# Substitutions in a nanobody against a Thiofilum LprI family protein

The target was a lysozyme inhibitor LprI family protein from Thiofilum.

Target sequence: MRILWGGLLWLTLSSYAGAANLNCTEIEKFSDDDSAIDLCLKQANDTLNRNYEQLQKRYKTSREKSTALLNMQIAWLALREAQCDLAGYNAQTKNSLMRTAQRCVVKMTLKRAHELREMP

Starting nanobody sequence: EVQLVESGGGVVQPGGSLRLSCAASGSTSGVLIMAWYRQAPGKQRELVALITGSGYILSADSVKGRFTISRVNAKDTVYLQMNSLRPEDTALYYCYMLKIAGGELKSYWGQGTLVTVSS

A model of the two together, with the target as the first chain:
Amino acid sequence: MRILWGGLLWLTLSSYAGAANLNCTEIEKFSDDDSAIDLCLKQANDTLNRNYEQLQKRYKTSREKSTALLNMQIAWLALREAQCDLAGYNAQTKNSLMRTAQRCVVKMTLKRAHELREMP
Amino acid sequence: EVQLVESGGGVVQPGGSLRLSCAASGSTSGVLIMAWYRQAPGKQRELVALITGSGYILSADSVKGRFTISRVNAKDTVYLQMNSLRPEDTALYYCYMLKIAGGELKSYWGQGTLVTVSS
Repeated sequence: MRILWGGLLWLTLSSYAGAANLNCTEIEKFSDDDSAIDLCLKQANDTLNRNYEQLQKRYKTSREKSTALLNMQIAWLALREAQCDLAGYNAQTKNSLMRTAQRCVVKMTLKRAHELREMP
Repeated sequence: EVQLVESGGGVVQPGGSLRLSCAASGSTSGVLIMAWYRQAPGKQRELVALITGSGYILSADSVKGRFTISRVNAKDTVYLQMNSLRPEDTALYYCYMLKIAGGELKSYWGQGTLVTVSS
């Protein structure tokens, strides 16, 4: 039995290609698009998680390095929370506070995920 | 100025479930992180799971897939759903809050609630 309807396969690939067109490093270009913000929040946090988990695996045999890694992560998460609260309070309007804070989270998290990937 | 009160601890058989609650009283503005820590006898206190004000969750490897931290929208109650409990989960479980108050980072701890997993 042959599966010959490449149209369905193409639609699946187009869905992936459509998601690949969203550049979350440019989240400011999508400032009023809640769906784009939500997608980018998920992508940024997932990337952060993956890169953090690789460091956990790398350091799992050293109690000192594992403790330092966790302390580093907690400190950075606290910084992100505080910095993006400030960004939200500086929003142009009260109604845009949440979106501004969320875009701050996206930008900080993508930058941090890259930094984690570069750690020895 | 902040008090954290845990509840929901108890004795449970292996494979069982418990739900811990932590209620915060006092000022909850400026909260950055809420978390659960645990300490077994003779061991160092360890992070179980944390949740940030924006909803990001970090969990210890030993509890991933079994424990879930969550928060009510008012930021004054945090939960720990513990499933598939094991004897090694036996510990005193502490609620923790990290917040900014008066320009300073401040940490608050609850009194702890005991979880015992035994057959």

Nothing here was measured in an experiment; both the structures and the effects on binding are computational predictions.

## L98E

With L98E built into the nanobody, the target was predicted to find it much the same partner. Leu98, in CDR3, only grazed the target's Ala78, and the glutamate only grazed the target's Ile74. Neither side chain appeared to contribute much, and the starting design remained the baseline.

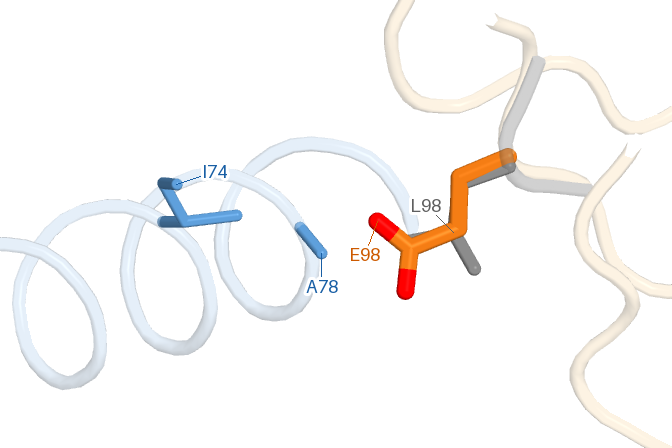
L98E beside target Ile74 and Ala78, with the old side chain in gray, the new one in orange and target residues in blue. Dashes in these pictures mark polar contacts in a single prediction; the description keeps to bonds found in a majority of the models.

## G55S

Predicted affinity held at the baseline level with G55S. Neither glycine nor serine at this CDR2 position made a lasting contact with the target, and the substitution was not kept.

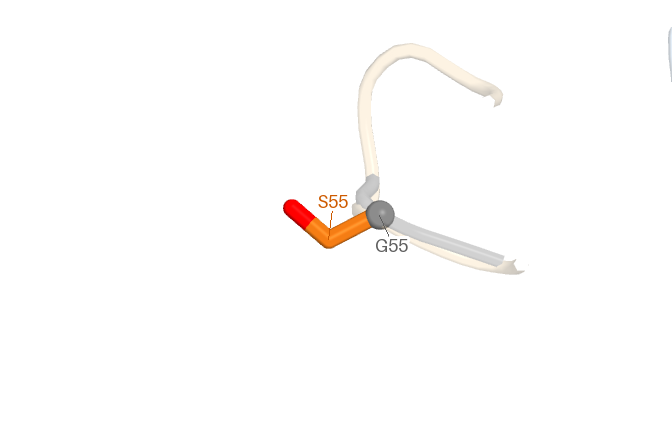
G55S, with no target residue near enough to draw.

## G30R

As for G30R, the nanobody ended up with better predicted binding. Gly30 in CDR1 had no stable contact, whereas arginine formed a salt bridge with the target's Asp85 and lay against its Tyr89, hydrogen bonding to it as well. A long, positively charged side chain plausibly suited this pairing of an acid and an aromatic ring. Elsewhere, binder Leu58 met target Leu77, and binder Leu47 left target Leu70. This mutant became the baseline.

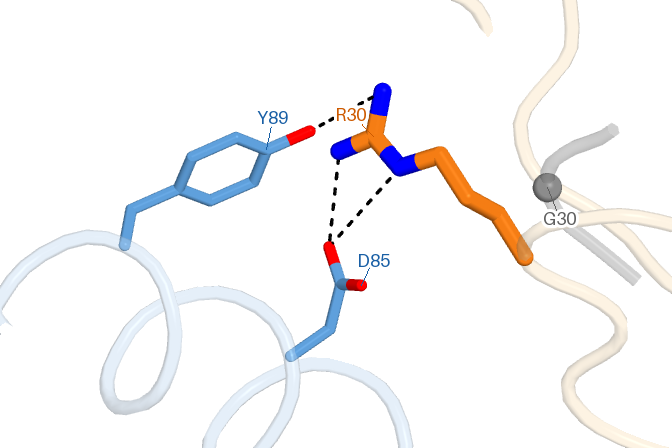
G30R with target Asp85 and Tyr89.

## L50I

Introducing L50I made the nanobody a looser partner in the prediction. Leu50 in CDR2 had brushed the target's Ile74 and Leu77. Isoleucine settled more firmly against Ile74, and binder Leu47 regained target Leu70, so the contacts did not explain the decline. Leucine stayed.

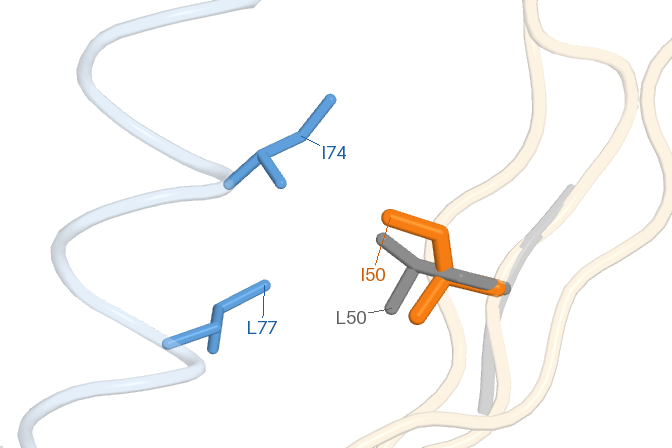
L50I next to target Ile74 and Leu77.

## S54G

Computed affinity fell below the baseline with S54G. Ser54 in CDR2 had hydrogen bonded to the target's Arg80 and Glu81, and glycine kept only a backbone bond to Glu81. Binder Arg30 also lost its salt bridge to target Asp85. Removing the hydroxyl probably weakened this polar network, and the mutant was dropped.

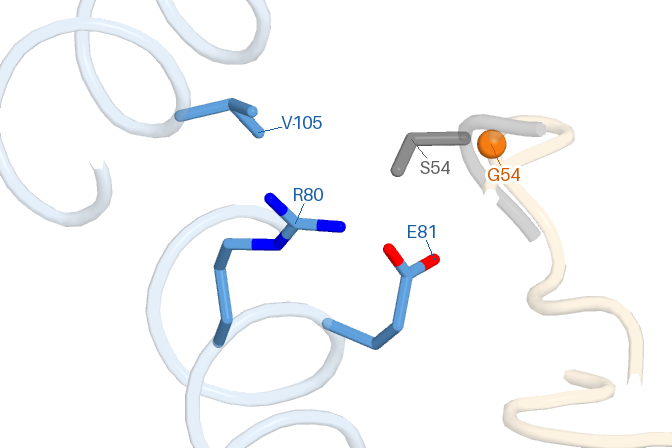
S54G among target Arg80, Glu81 and Val105.

## R30G and S107D

With R30G and S107D together, the nanobody was expected to bind worse. Returning to glycine erased the contacts with target Asp85 and Tyr89, while position 107 in CDR3 had no lasting contact as either serine or aspartate. Given the earlier G30R result, losing arginine was the likely cause, although S107D was never tested alone. Neither was kept.

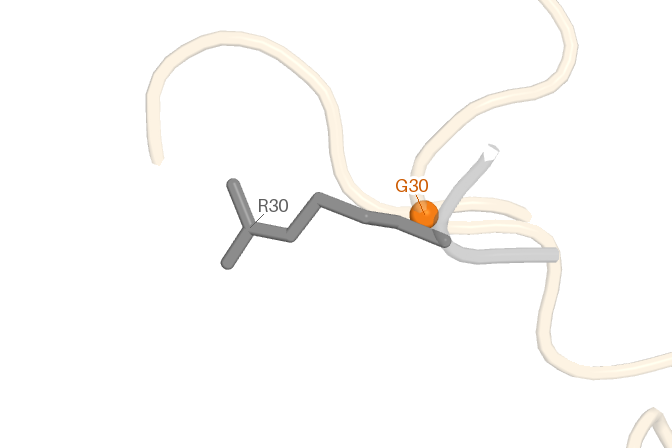
R30G, with the old binder laid onto the new pose and no target residue within drawing range.

## T52Y and G53Y

Faced with T52Y and G53Y, the target was predicted to find the nanobody a far looser partner. In CDR2, Thr52 had rested against target Leu77 and Glu81 and hydrogen bonded to the latter, as had the backbone of Gly53. The mutant could not be placed reliably on the target. The aromatic rings may have crowded this close-fitting loop, but neither could be blamed individually. The baseline stood.

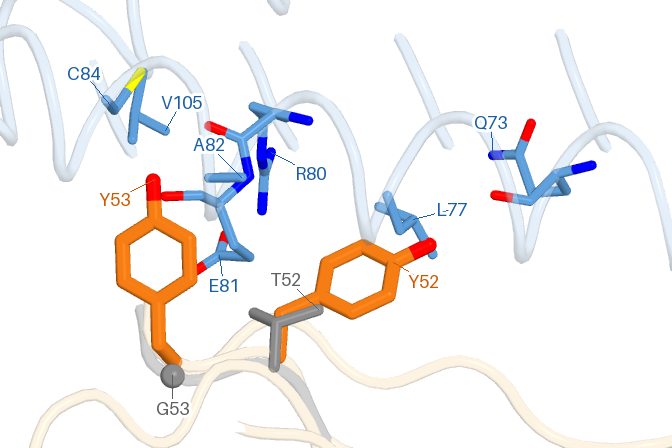
T52Y and G53Y laid onto the earlier design's pose, near target residues including Leu77, Arg80 and Glu81.

## L32V and I33L

Modelled affinity diminished with the CDR1 pair L32V and I33L. Binder Leu32 had leaned on target Glu81 and Ala82, but the shorter valine met Ala78 instead. Binder Ile33 had covered that alanine, whereas leucine only skimmed target Ile74. New contacts appeared elsewhere, including framework Gln44 against target Arg63, but binder Arg30 lost its salt bridge. Shape seemed to matter here beyond simple hydrophobicity, and the pair was discarded.

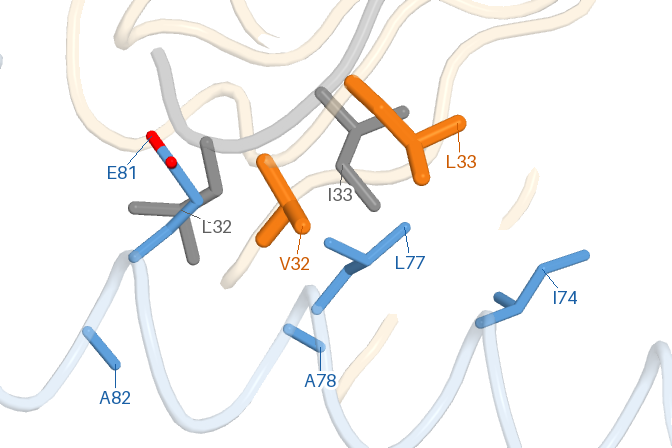
L32V and I33L facing target Ile74, Leu77, Ala78, Glu81 and Ala82.

## T52S and S54A

As for T52S with S54A, predicted binding ended up far worse. Binder Thr52 and Ser54 had both hydrogen bonded to target Glu81, and the mutant had no trustworthy bound arrangement to compare. Trimming a methyl group from one and a hydroxyl from the other may have cost nonpolar and polar contact at once. Both original residues stayed.

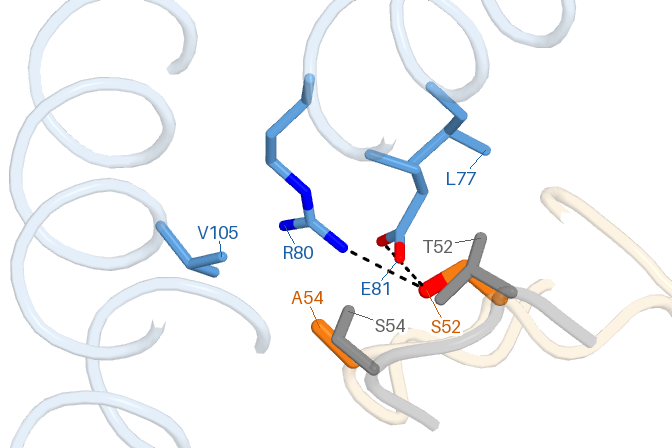
T52S and S54A with target Leu77, Arg80, Glu81 and Val105.

## I100N

Engineering in I100N left the nanobody an essentially unchanged partner, according to the prediction. Ile100 in CDR3 had only a glancing contact with target Asp85, and asparagine had no persistent one. There was apparently little to lose, and the baseline did not change.

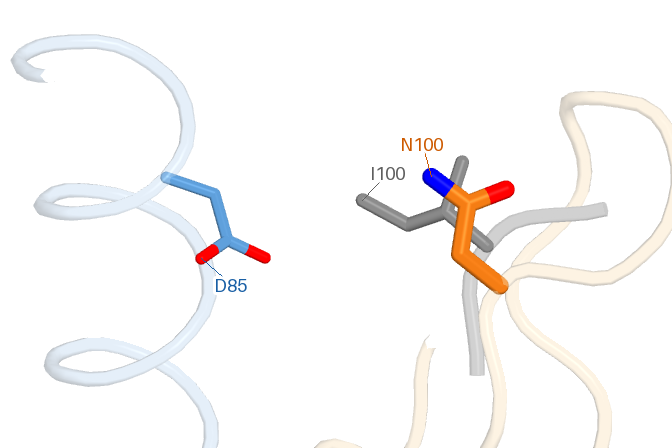
I100N near target Asp85.

## R30A

Predicted affinity dropped relative to the baseline with R30A. Alanine kept none of arginine's contacts with target Asp85 and Tyr89. The nanobody also shifted, its Ser54 losing the bond to target Arg80 and its Leu58 parting from target Leu77. Like glycine, alanine presumably lacked the reach and charge for this patch, so arginine was retained.

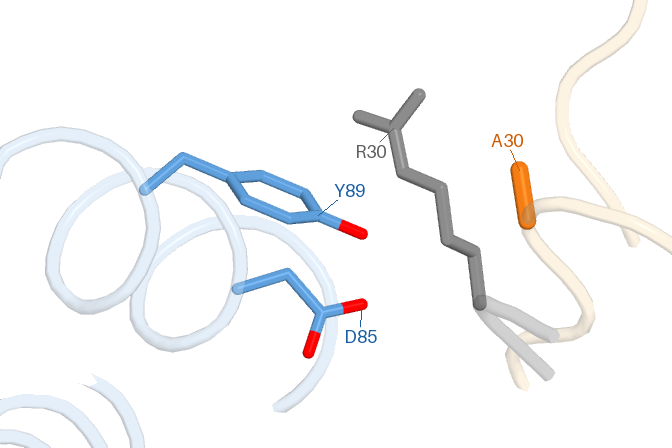
R30A opposite target Asp85 and Tyr89.

## L32I and S54D

Carrying L32I and S54D, the nanobody came out with worse computed binding. Binder Ile32 still touched target Glu81 but traded Ala82 for Ala78. Binder Asp54 gained a hydrogen bond to target Asn45 and a salt bridge to Arg80, yet sat close to the negatively charged Glu81, which lost its bond to binder Thr52. Repulsion may have outweighed the new attractions, though the effect of L32I could not be separated out. The pair was set aside.

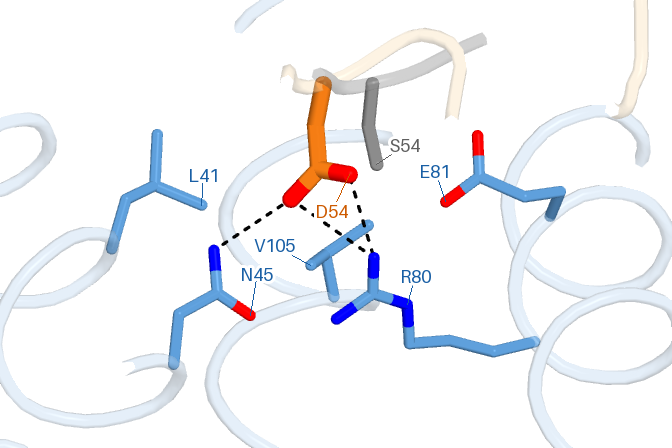
S54D surrounded by target Leu41, Asn45, Arg80, Glu81 and Val105.

## Y56L

With Y56L in place, the target was expected to hold the nanobody more loosely. Tyr56 in CDR2 had spanned the target's Asn45, Leu48 and Leu77, and leucine no longer reached Leu48. The broad ring probably covered this helical surface better, and tyrosine stayed.

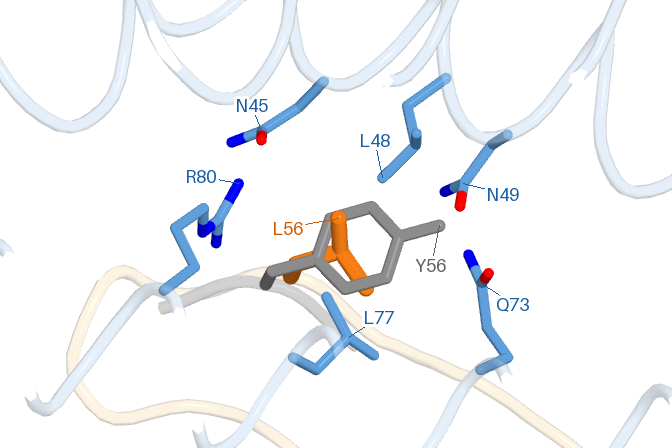
Y56L with target residues including Asn45, Leu48 and Leu77.

## L50W

Modelled affinity fell far below the baseline with L50W. Binder Leu50 had lightly touched target Ile74 and Leu77, and the tryptophan mutant yielded no dependable placement. A light contact need not mean spare room, and the large indole may simply not have fitted. The substitution was rejected.

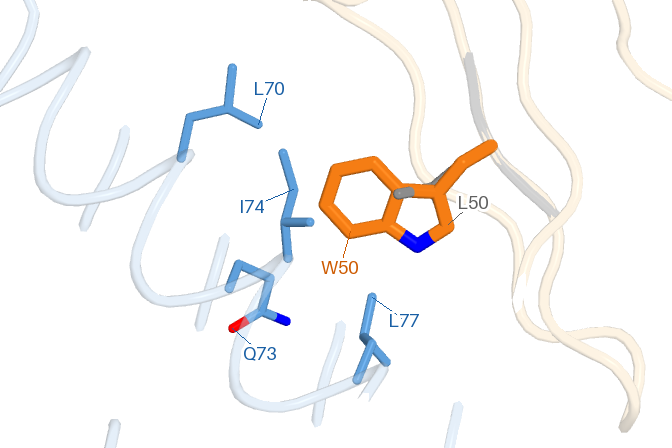
L50W laid onto the earlier design's pose, beside target Leu70, Gln73, Ile74 and Leu77.

## G53R and G55S

As for G53R with G55S, the nanobody was predicted to bind better. Where the backbone of binder Gly53 had bonded to target Glu81, arginine formed a salt bridge with target Asp85. Ser55 again made no lasting contact.

The nanobody shifted, creating hydrogen bonds from its Thr52 to target Arg80 and from its Tyr56 to target Gln73. Target Leu77 exchanged binder Thr52 for Leu50, while target Glu81 lost its bonds to Thr52 and the Ser54 backbone. Extra positive charge near Asp85 was a plausible explanation, since G55S had been neutral in the starting design, but G53R was never tried alone. Both substitutions entered the baseline.

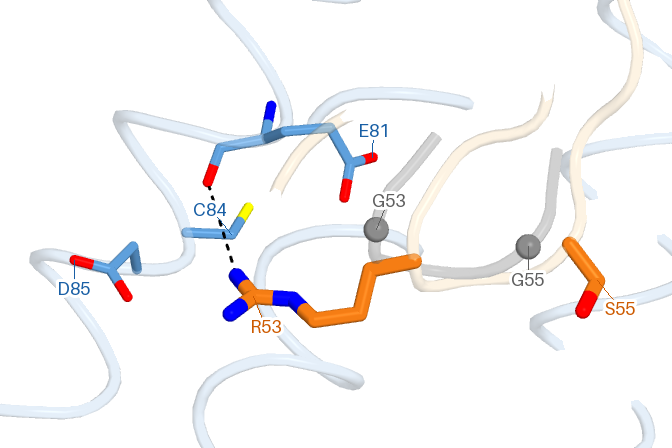
G53R and G55S with target Glu81, Cys84 and Asp85.

## I33M

Adding I33M gave the target a partner of about the same predicted strength. Binder Ile33 had contacted target Ala78, and the longer methionine reached Leu77 too. That leucine also regained binder Thr52 while losing binder Leu50. The hydrophobic contacts seemed rearranged without real benefit, so isoleucine remained.

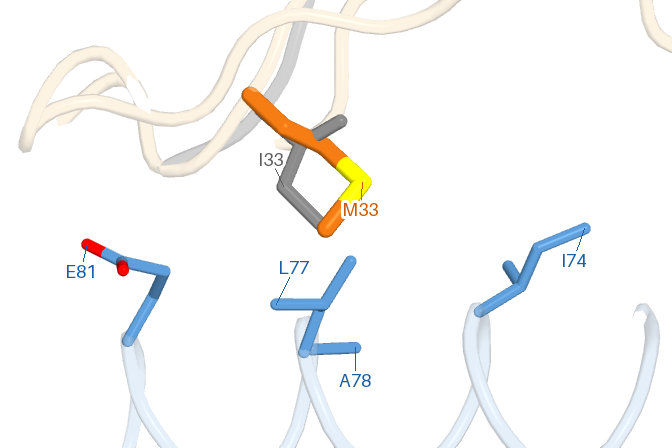
I33M alongside target Ile74, Leu77, Ala78 and Glu81.

## S54H

Computed affinity improved over the baseline with S54H. Binder Ser54 had been hydrogen bonding to target Arg80. Histidine instead bonded to target Glu81, lay against Glu81 and Val105, and reached Asn45 through a backbone hydrogen bond. Binder Thr52 recovered its contact with target Leu77 and its bond to Glu81, and binder Tyr56 bonded to target Asn49.

The imidazole ring probably helped by offering both a hydrogen bond donor and a broad surface, which glycine, alanine and aspartate could not. The substitution was carried forward.

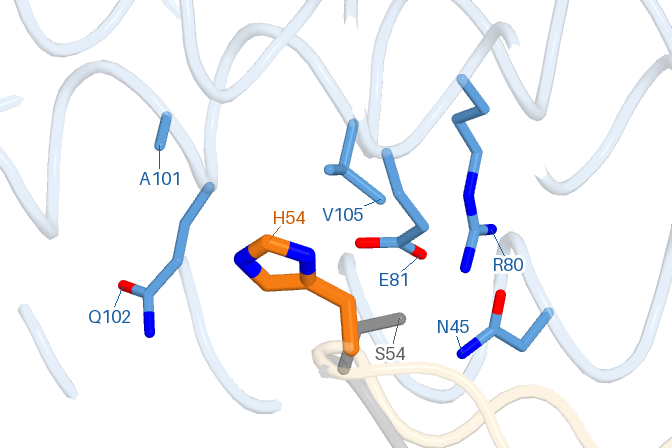
S54H among target Asn45, Arg80, Glu81, Ala101, Gln102 and Val105.

## Y56I and L58Y

With Y56I and L58Y, the nanobody ended up far worse in predicted binding. Binder Tyr56 had covered target Asn45, Leu48, Asn49 and Leu77 and hydrogen bonded to Asn49 and Gln73. Its CDR2 neighbour Leu58 had nestled among target Tyr52, Leu70, Gln73 and Leu77. No convincing complex emerged for the mutant. Removing one ring, forcing in another, or both could have spoiled the fit, and the baseline was kept.

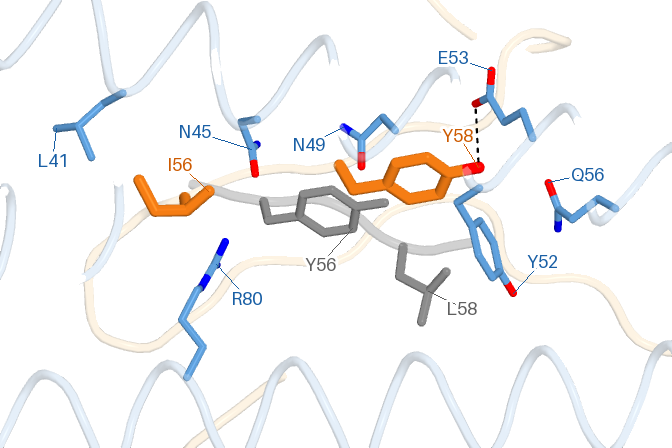
Y56I and L58Y near target residues including Asn45, Asn49, Tyr52 and Gln56.

## The final design

The best design combined G30R, G53R, S54H and G55S. It was predicted to bind far better than the starting nanobody, and its interface was modelled with confidence.

Final sequence: EVQLVESGGGVVQPGGSLRLSCAASGSTSRVLIMAWYRQAPGKQRELVALITRHSYILSADSVKGRFTISRVNAKDTVYLQMNSLRPEDTALYYCYMLKIAGGELKSYWGQGTLVTVSS

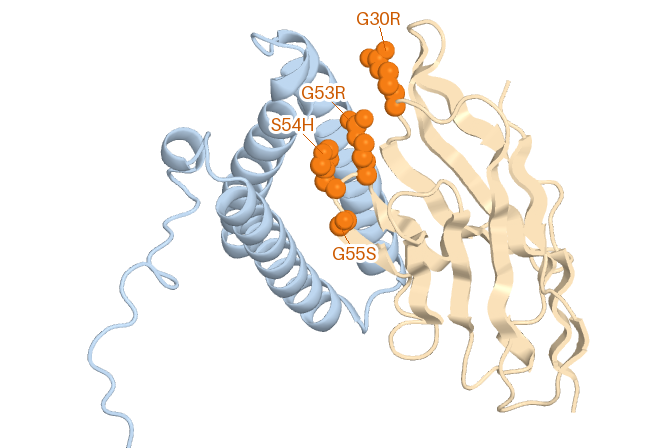
The whole final complex, with the target in pale blue, the binder in pale orange and side chains that differ from the start as orange spheres.

## What this target wants from a binder

The predictions favored long, positively charged side chains near the target's Asp85. Binder Arg30 supplied one while also engaging target Tyr89, and binder Arg53 joined it. Around target Arg80 and Glu81, they favored side chains that combined hydrogen bonding with a close fit: a compact threonine at binder position 52 and a histidine at 54, whose ring extended to target Val105.

Along the neighbouring helical surface, the preferred binder kept an aromatic Tyr56 and aliphatic Leu32, Ile33, Leu50 and Leu58, with methionine tolerated at 33. Framework Leu47 met target Ile74 and framework Lys64 paired with target Glu53, though neither was varied. The substitutions tried alone at binder positions 55, 98 and 100 mattered little.

The predictions argued against shrinking binder Arg30 or Tyr56, putting glycine at 54, or replacing Leu50 with isoleucine or, especially, tryptophan. The paired mutants added less specific warnings: avoid bulky rings at 52 and 53, trimming 52 and 54 together, an acid at 54 beside target Glu81, and reshaping the side chains at 32 and 33 or at 56 and 58.